# Minibinder variants against a Eubacteriales endoflagellar protein

A phenylalanine on a helix stood out as the only aromatic residue in the site studied on this target, an endoflagellar protein from Eubacteriales. The site also took in several isoleucines, a strand bearing glutamates, and the C-terminal tail.

Target sequence, possibly a single domain: MIELTQLNGISFSLNEQLIEIIESIPETKISLTNGRYYLVKESREEITEKIIKFEQNVFKHIIGPKMQPEE

Starting minibinder, 94 residues: SKEYNRYQKNFLKEMARRAKRIIKKYKAKGSKESKETAAALEKLIPLLEKYAGAKKGGLFKLAKDKEAIANLKKVKFVAAGLNPLVAFVMLHNQ

Predicted complex (target, then binder):
């Protein structure tokens, strides 16, 4: 879950796994896998950093010791 | 292990599926960013499929592929559905 702020100032939590596309037009538009979208105050760069940080933590927990090719 | 290699294949297949879905959305748009994003995805899709077909270590081989890295950087902030792959590549190349 990441915390975001709609253009009207209302805060909400979004499951980042639903996010498919982020656009700057010039507002930040978050398009979901289900075809819905949000317009938010956060920048595309801020949202991307939050998603990448979450995914890296997931990889650290899944991998445990770092995954390595065997050869 | 065998499970480890299967995970890598399935992960890359899922990223290819997402890239194909995302590229369709961008090809329908007419902006310069849409054209650049679609072009980068067109380069990425065959690479994702190539490494998904690798016998062993496909995800790690992709993470070292300079063309894959370059095109992932181009779509990093836009194609959020590929961010799991971006996150792995960034973590591996630190």
């Amino acid at each position: 879950m990441i915390e975001l702020t709609q253009l009207n100032g209302i805060s909400f939590s979004l499951n980042e796994q639903l996010i498919e596309i982020i656009e700057s037009i010039p507002e930040t538009k978050i398009s979901l896998t289900n075809g819905r979208y949000y317009l938010v105050k956060e920048s595309r760069e801020e949202i991307t950093e939050k998603i990448i940080k979450f995914e890296q933590n997931v990889f650290k927990h899944i991998i445990g010791p770092k995954m390595q090719p065997e050869e | 292990s065998k499970e480890y290699n299967r995970y890598q294949k399935n992960f890359l297949k899922e990223m290819a599926r997402r890239a194909k879905r995302i590229i369709k959305k961008y090809k329908a748009k007419g902006s310069k960013e849409s054209k650049e994003t679609a072009a980068a995805l067109e380069k990425l899709i065959p690479l994702l499929e190539k490494y998904a077909g690798a016998k062993k270590g496909g995800l790690f081989k992709l993470a070292k592929d300079k063309e894959a890295i370059a095109n992932l950087k181009k779509v990093k902030f836009v194609a959020a559905g590929l961010n799991p792959l971006v996150a792995f590549v960034m973590l591996h190349n630190q």

In the starting model, binder Val78, Ala80 and Gly81 made backbone hydrogen bonds with the target strand at Glu20 and Ile22. The binder's fifth helix lay along the target helix carrying Ile52 and Phe59, while its first helix reached both regions. All structures and binding effects here were computed, and however plausible, none was measured. Every mutation was in the binder.

## 1. Serine in place of Lys56

With serine in place of Lys56, predicted binding was roughly maintained. This loop lysine had rested against target Glu70 and Glu71 and hydrogen-bonded to the Glu70 backbone. Serine made no lasting contact, suggesting that this link to the tail mattered little. The starting design remained the running best.

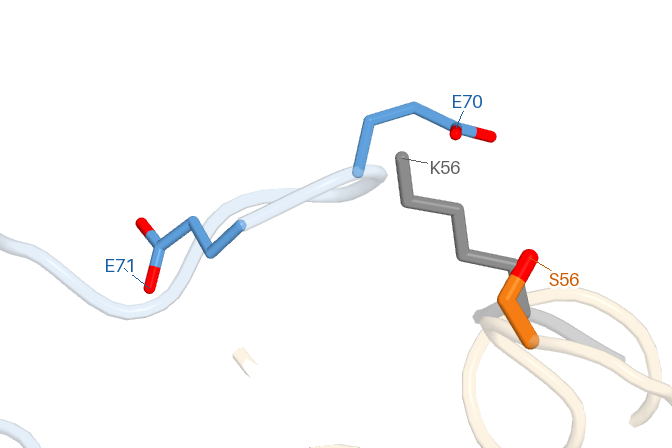
Serine (orange) in place of Lys56 (gray), with target Glu70 and Glu71 (blue). Only one of the repeated predictions is pictured each time, with dashes for its possible hydrogen bonds; the text follows the consensus of the predictions, so the two can differ.

## 2. Histidine in place of Glu33, serine in place of Asn83

With these mutations, the binder's modelled hold loosened. Histidine, in the second helix, gave up a salt bridge to target Arg44. In the fifth helix, Asn83 had packed against target Ile51 and Ile52, whereas the shorter serine only grazed Ile51 and Glu55. Binder Ala87 also lost target Ile52. Either mutation could have been responsible.

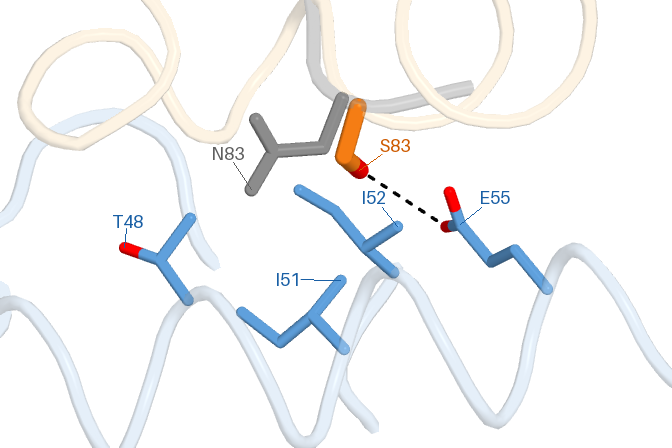
Serine in place of Asn83, with target Ile51, Ile52 and Glu55.

## 3. Tryptophan in place of Leu91

As I read the prediction, tryptophan in place of Leu91 was a loss for binding. The fifth-helix leucine had leaned on target Lys60, but tryptophan merely brushed Gln56, Gly64 and Met67. Binder Val86 lost target Ile52, although binder Arg21 gained a hydrogen bond to the target's Thr33 backbone. The bulky ring probably fitted poorly.

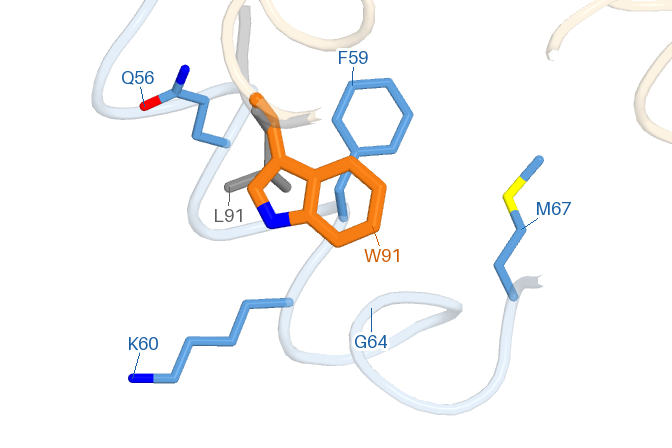
Tryptophan in place of Leu91, with target Gln56, Lys60, Gly64 and Met67.

## 4. Methionine in place of Tyr7, valine in place of Ala80

With both applied, predicted binding was greatly reduced, and no reliable complex emerged. First-helix Tyr7 had only skimmed target Phe59 and Ile62. Ala80 had nestled against target Ile19 and Ile22 while bonding to the Glu20 backbone. Branched valine may have crowded that pairing, but its effect was not isolated.

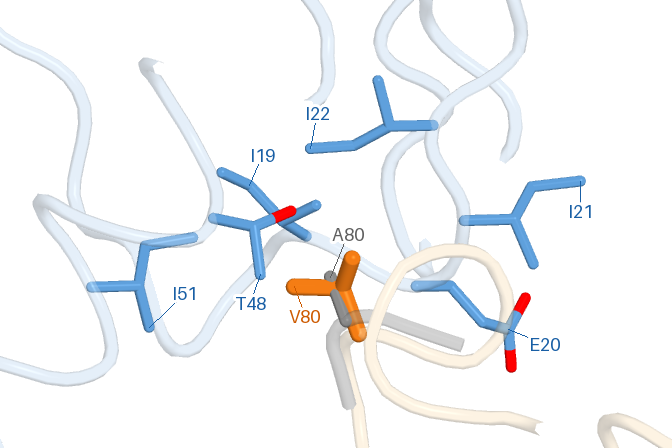
Valine in place of Ala80, with target Ile19, Glu20 and Ile22.

## 5. Methionine in place of Tyr4

With methionine in place of Tyr4, the computed hold tightened. Early in the first helix, tyrosine had touched target Met67 and hydrogen-bonded to the Gln68 backbone. Methionine settled on target Ile63 instead, a plausible partner for a flexible nonpolar chain. Binder Arg21 gained a hydrogen bond to the target's Thr33 backbone, and binder Leu91 reached target Gln56. This variant became the running best.

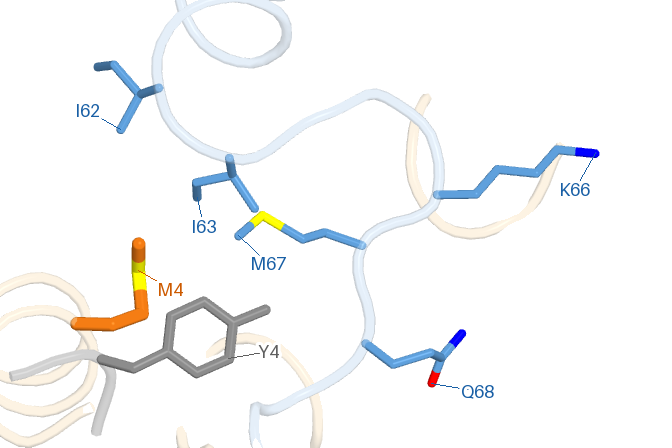
Methionine in place of Tyr4, with target Ile63, Met67 and Gln68.

## 6. Threonine in place of Phe77

To my eye, threonine in place of Phe77 was a predicted loss. The loop phenylalanine had covered target Glu45 and Thr48, while threonine met Arg44 and Thr48. Contact persisted, but a small polar side chain probably could not replace the ring's broad surface.

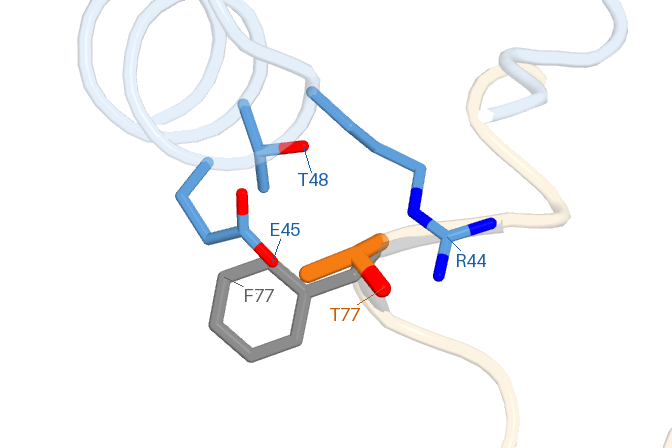
Threonine in place of Phe77, with target Arg44, Glu45 and Thr48.

## 7. Alanine in place of Ile22

With alanine in place of binder Ile22, expected binding fell sharply. From the first helix, isoleucine had pressed on the target strand at Glu20 and Ile21. The variant could not be placed with confidence, so I could only infer that a methyl group was too short to cover the strand.

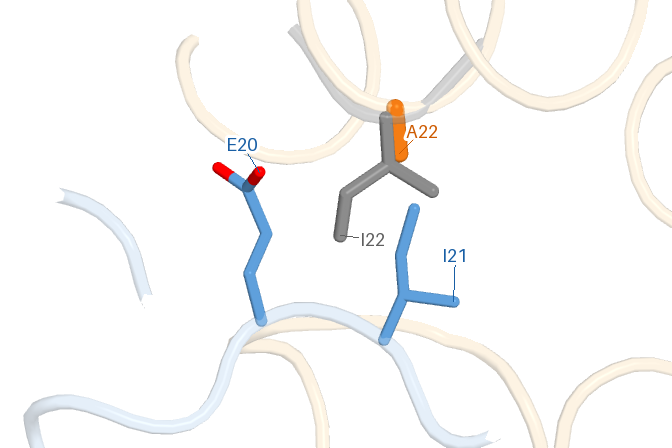
Alanine in place of binder Ile22, laid onto the earlier design's pose, with target Glu20 and Ile21.

## 8. Leucine in place of Pro84

With leucine in place of Pro84, the predicted hold loosened greatly. Proline had sat against target Glu55, and no trustworthy arrangement was found with leucine. The compact, rigid ring may have shaped the early part of the fifth helix, or leucine may have needed too much room.

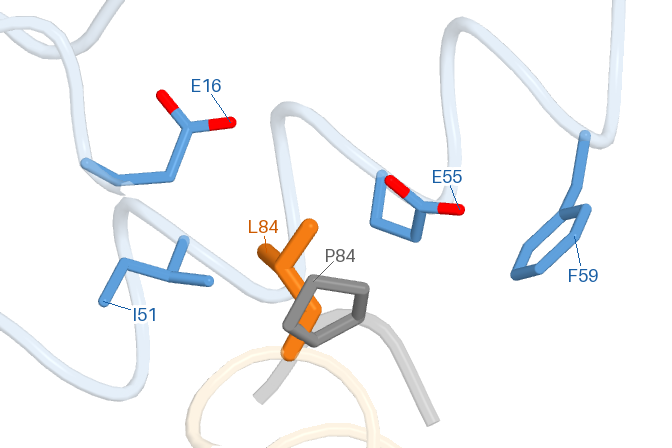
Leucine in place of Pro84, with target Ile51, Glu55 and Phe59.

## 9. Phenylalanine in place of Tyr7, valine in place of Phe11

The way I saw it, this first-helix pair was a large computed loss. Phe7 packed against target Ile63, which tyrosine had hardly reached, but Val11 lost the contact with target Phe59. Binder Arg21 and Ala80 also lost their links to target Thr33 and Ile19, respectively. Separating the aromatic rings of Phe11 and Phe59 was a likely cause, though never tested alone.

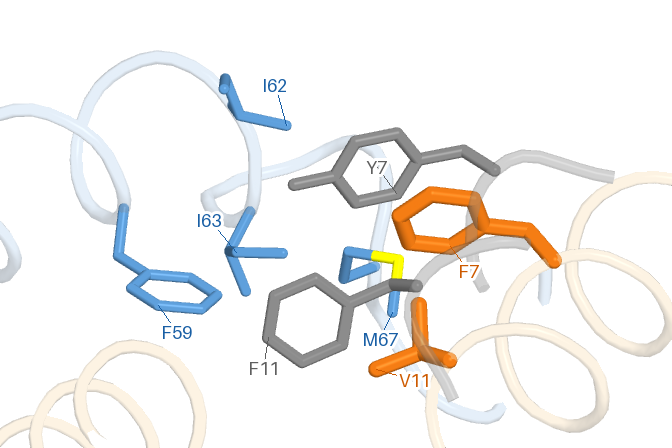
Phenylalanine in place of Tyr7 and valine in place of Phe11, with target Phe59, Ile62 and Ile63.

## 10. Isoleucine in place of Phe60, asparagine in place of Phe88

With both applied, modelled binding was much reduced. Third-helix Phe60 had spanned target Met67, Gln68 and Pro69, and isoleucine held none of them. Fifth-helix Asn88 kept target Phe59 but lost Ile63. The links from binder Arg21 to target Thr33 and binder Ala80 to target Ile19 also disappeared. Both mutations removed nonpolar surface, and either could have mattered.

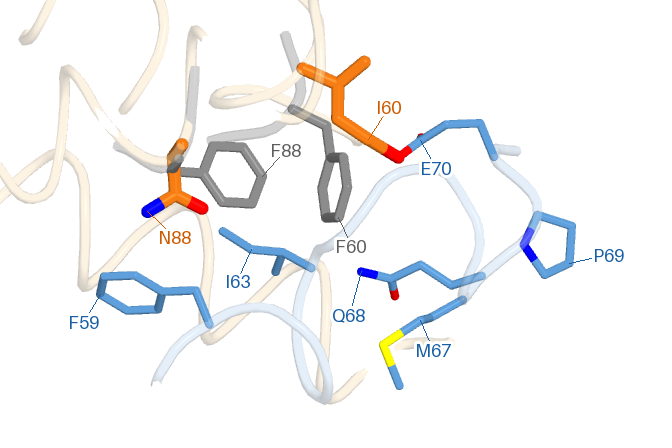
Isoleucine in place of Phe60 and asparagine in place of Phe88, with target Phe59, Ile63, Met67 and Pro69.

## 11. Leucine in place of Phe77

With leucine in place of Phe77, the expected hold loosened drastically. The ring's packing against target Glu45 and Thr48 gave way to an uncertain complex. Being nonpolar was apparently not enough, and a flat ring may have been needed. The contacts did not explain why leucine fared worse than threonine.

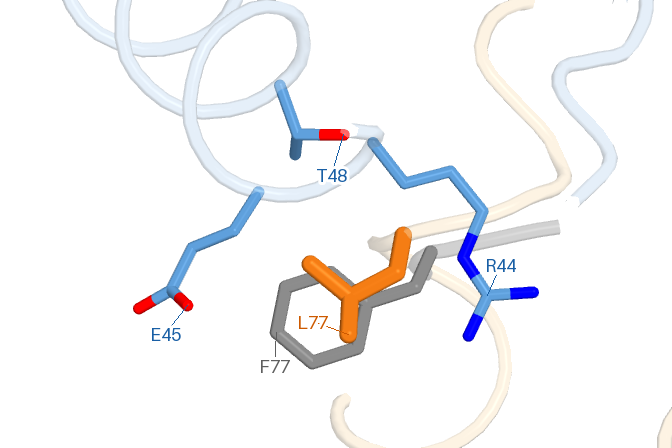
Leucine in place of Phe77, with target Arg44, Glu45 and Thr48.

## 12. Aspartate in place of Phe88

I read aspartate in place of Phe88 as a large predicted loss. Phenylalanine had lain against target Phe59 and Ile63, while the variant had no dependable placement. Burying a charge against those hydrophobic side chains would probably have cost hydration with nothing to compensate.

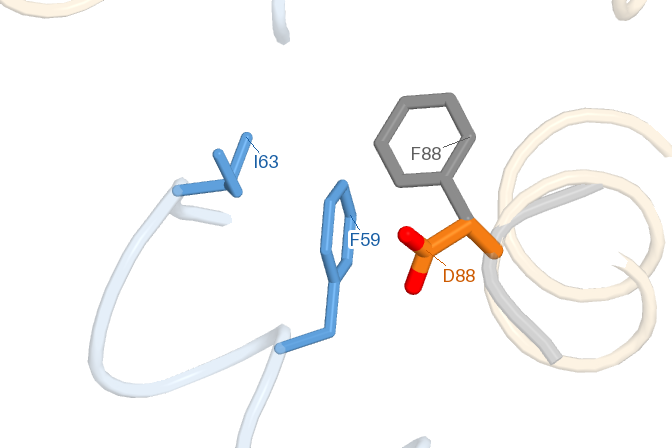
Aspartate in place of Phe88, with target Phe59 and Ile63.

## 13. Glutamate in place of Met90

With glutamate in place of Met90, predicted binding was enhanced. The fifth-helix methionine had packed against target Ile52, whereas glutamate only brushed Ile52 and Gln56. However, binder Lys76 gained packing against target Thr48 and a salt bridge to Glu49, so the benefit may have been indirect. This variant, carrying Met4 and Glu90, became the running best.

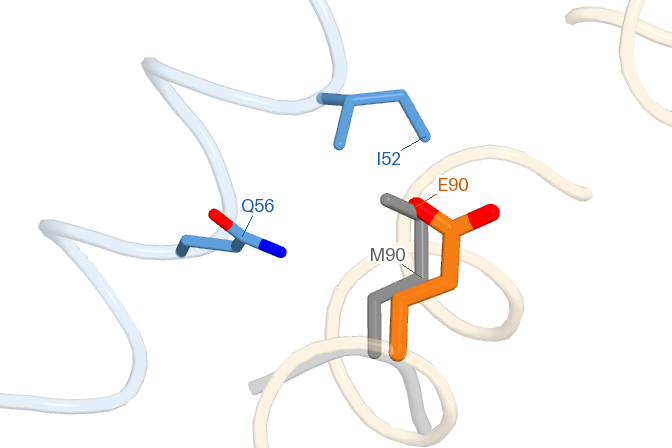
Glutamate in place of Met90, with target Ile52 and Gln56.

## 14. Asparagine in place of Ile22

With asparagine in place of binder Ile22, the modelled hold loosened. Asparagine kept the contact with target Glu20 but lost Ile21. Together with the larger drop for alanine, this suggested that the position needed both bulk and nonpolar character.

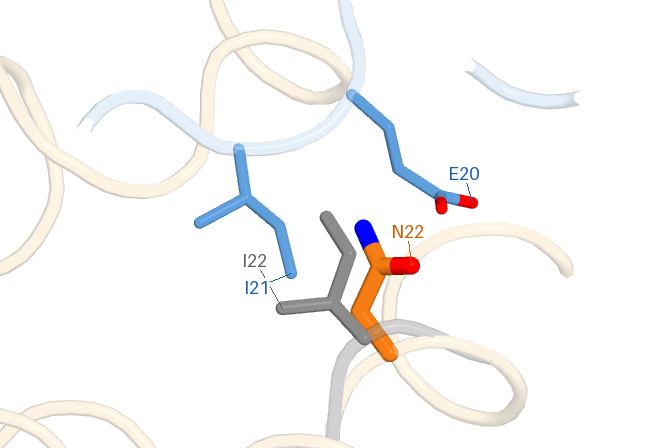
Asparagine in place of binder Ile22, with target Glu20 and Ile21.

## 15. Aspartate in place of Ala80

In my view, aspartate in place of Ala80 was a heavy computed loss. On the target, it kept the Glu20 backbone bond and Ile22 packing, lost Ile19, and added hydrogen bonds to Thr48 and the Ile22 backbone. Meanwhile, binder Val78 lost its backbone bond to target Ile22. The carboxylate seemed to compete with the backbone pairing.

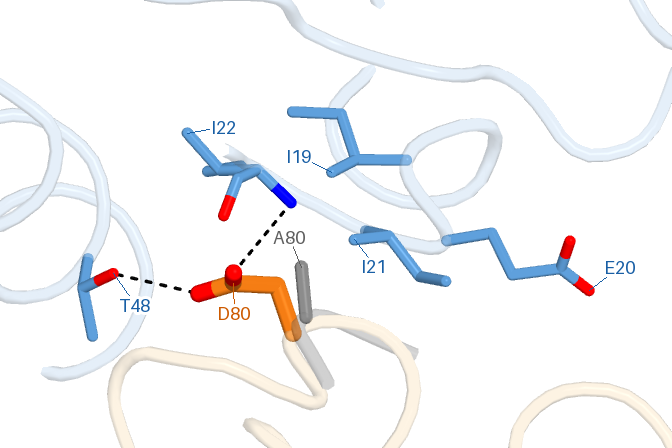
Aspartate in place of Ala80, with target Ile19, Glu20, Ile22 and Thr48.

## 16. Glycine in place of Ala80

With glycine in place of Ala80, expected binding was about maintained. Glycine kept the backbone bond to target Glu20 but shed the packing against Ile19 and Ile22, and binder Phe77 lost target Arg44. A new backbone bond from binder Gly81 to target Ile19 may have compensated. The running best kept alanine.

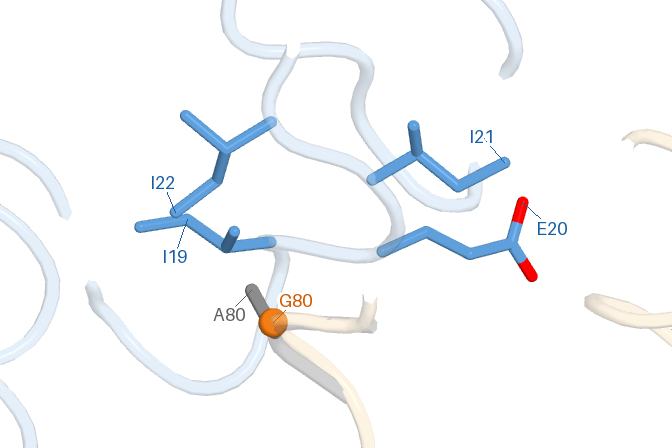
Glycine in place of Ala80, with target Ile19, Glu20 and Ile22.

## 17. Phenylalanine in place of His92

With phenylalanine in place of His92, the predicted hold was essentially unchanged. Near the end of the fifth helix, a glancing contact with target Met67 became an equally faint one with Pro69, and binder Met4 lost target Ile63. The ring apparently found little to bury, and it was not carried forward.

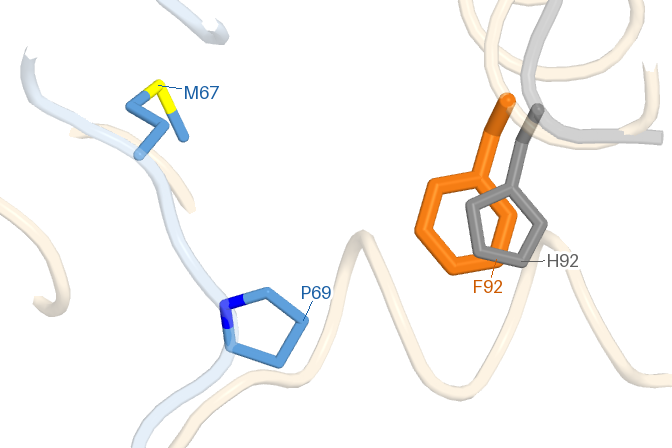
Phenylalanine in place of His92, with target Met67 and Pro69.

## 18. Methionine in place of Tyr26, leucine in place of Asn83

The way I saw it, this pair was a predicted gain. First-helix Met26 kept tyrosine's contact with target Ile21. Leu83 retained target Ile51 and Ile52 and added Thr48. Leucine plausibly suited that largely nonpolar patch better than asparagine, though neither mutation was tested alone. This variant became the running best.

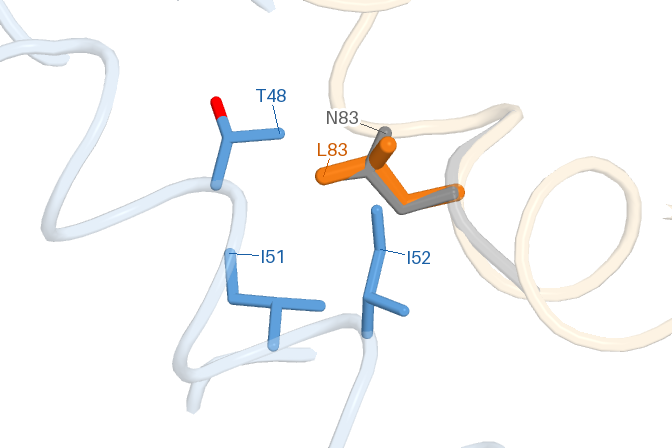
Leucine in place of Asn83, with target Thr48, Ile51 and Ile52.

## The overall best and the target's preferences

Variant 18 was the overall best, with predicted binding far better than the start and a confidently modelled interface. It carried Met4, Met26, Leu83 and Glu90.

Final sequence: SKEMNRYQKNFLKEMARRAKRIIKKMKAKGSKESKETAAALEKLIPLLEKYAGAKKGGLFKLAKDKEAIANLKKVKFVAAGLLPLVAFVELHNQ

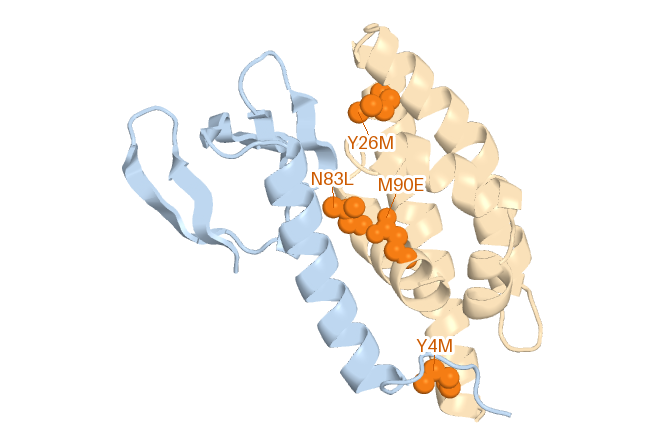
The final complex, with the target pale blue, the binder pale orange, and side chains differing from the start as orange spheres.

Along the target strand, the predictions favored intact backbone pairing through binder positions 78, 80 and 81, with alanine or glycine at 80 and a bulky nonpolar isoleucine at 22. Binder Arg21, Lys25 and Lys29 met the strand's glutamates with salt bridges, though these were never varied.

Along the target helix, they favored binder phenylalanines at 77 and 88, proline at 84, leucine over tryptophan at 91, methionine at 4 and glutamate at 90. Paired mutations gave less certain support to phenylalanines at 11 and 60 and leucine at 83, while positions 56 and 92 tolerated the changes tried. The predictions argued against shrinking the interface phenylalanines, placing a charge against target Phe59 and Ile63, or adding side-chain hydrogen bonds at the expense of the backbone pairing.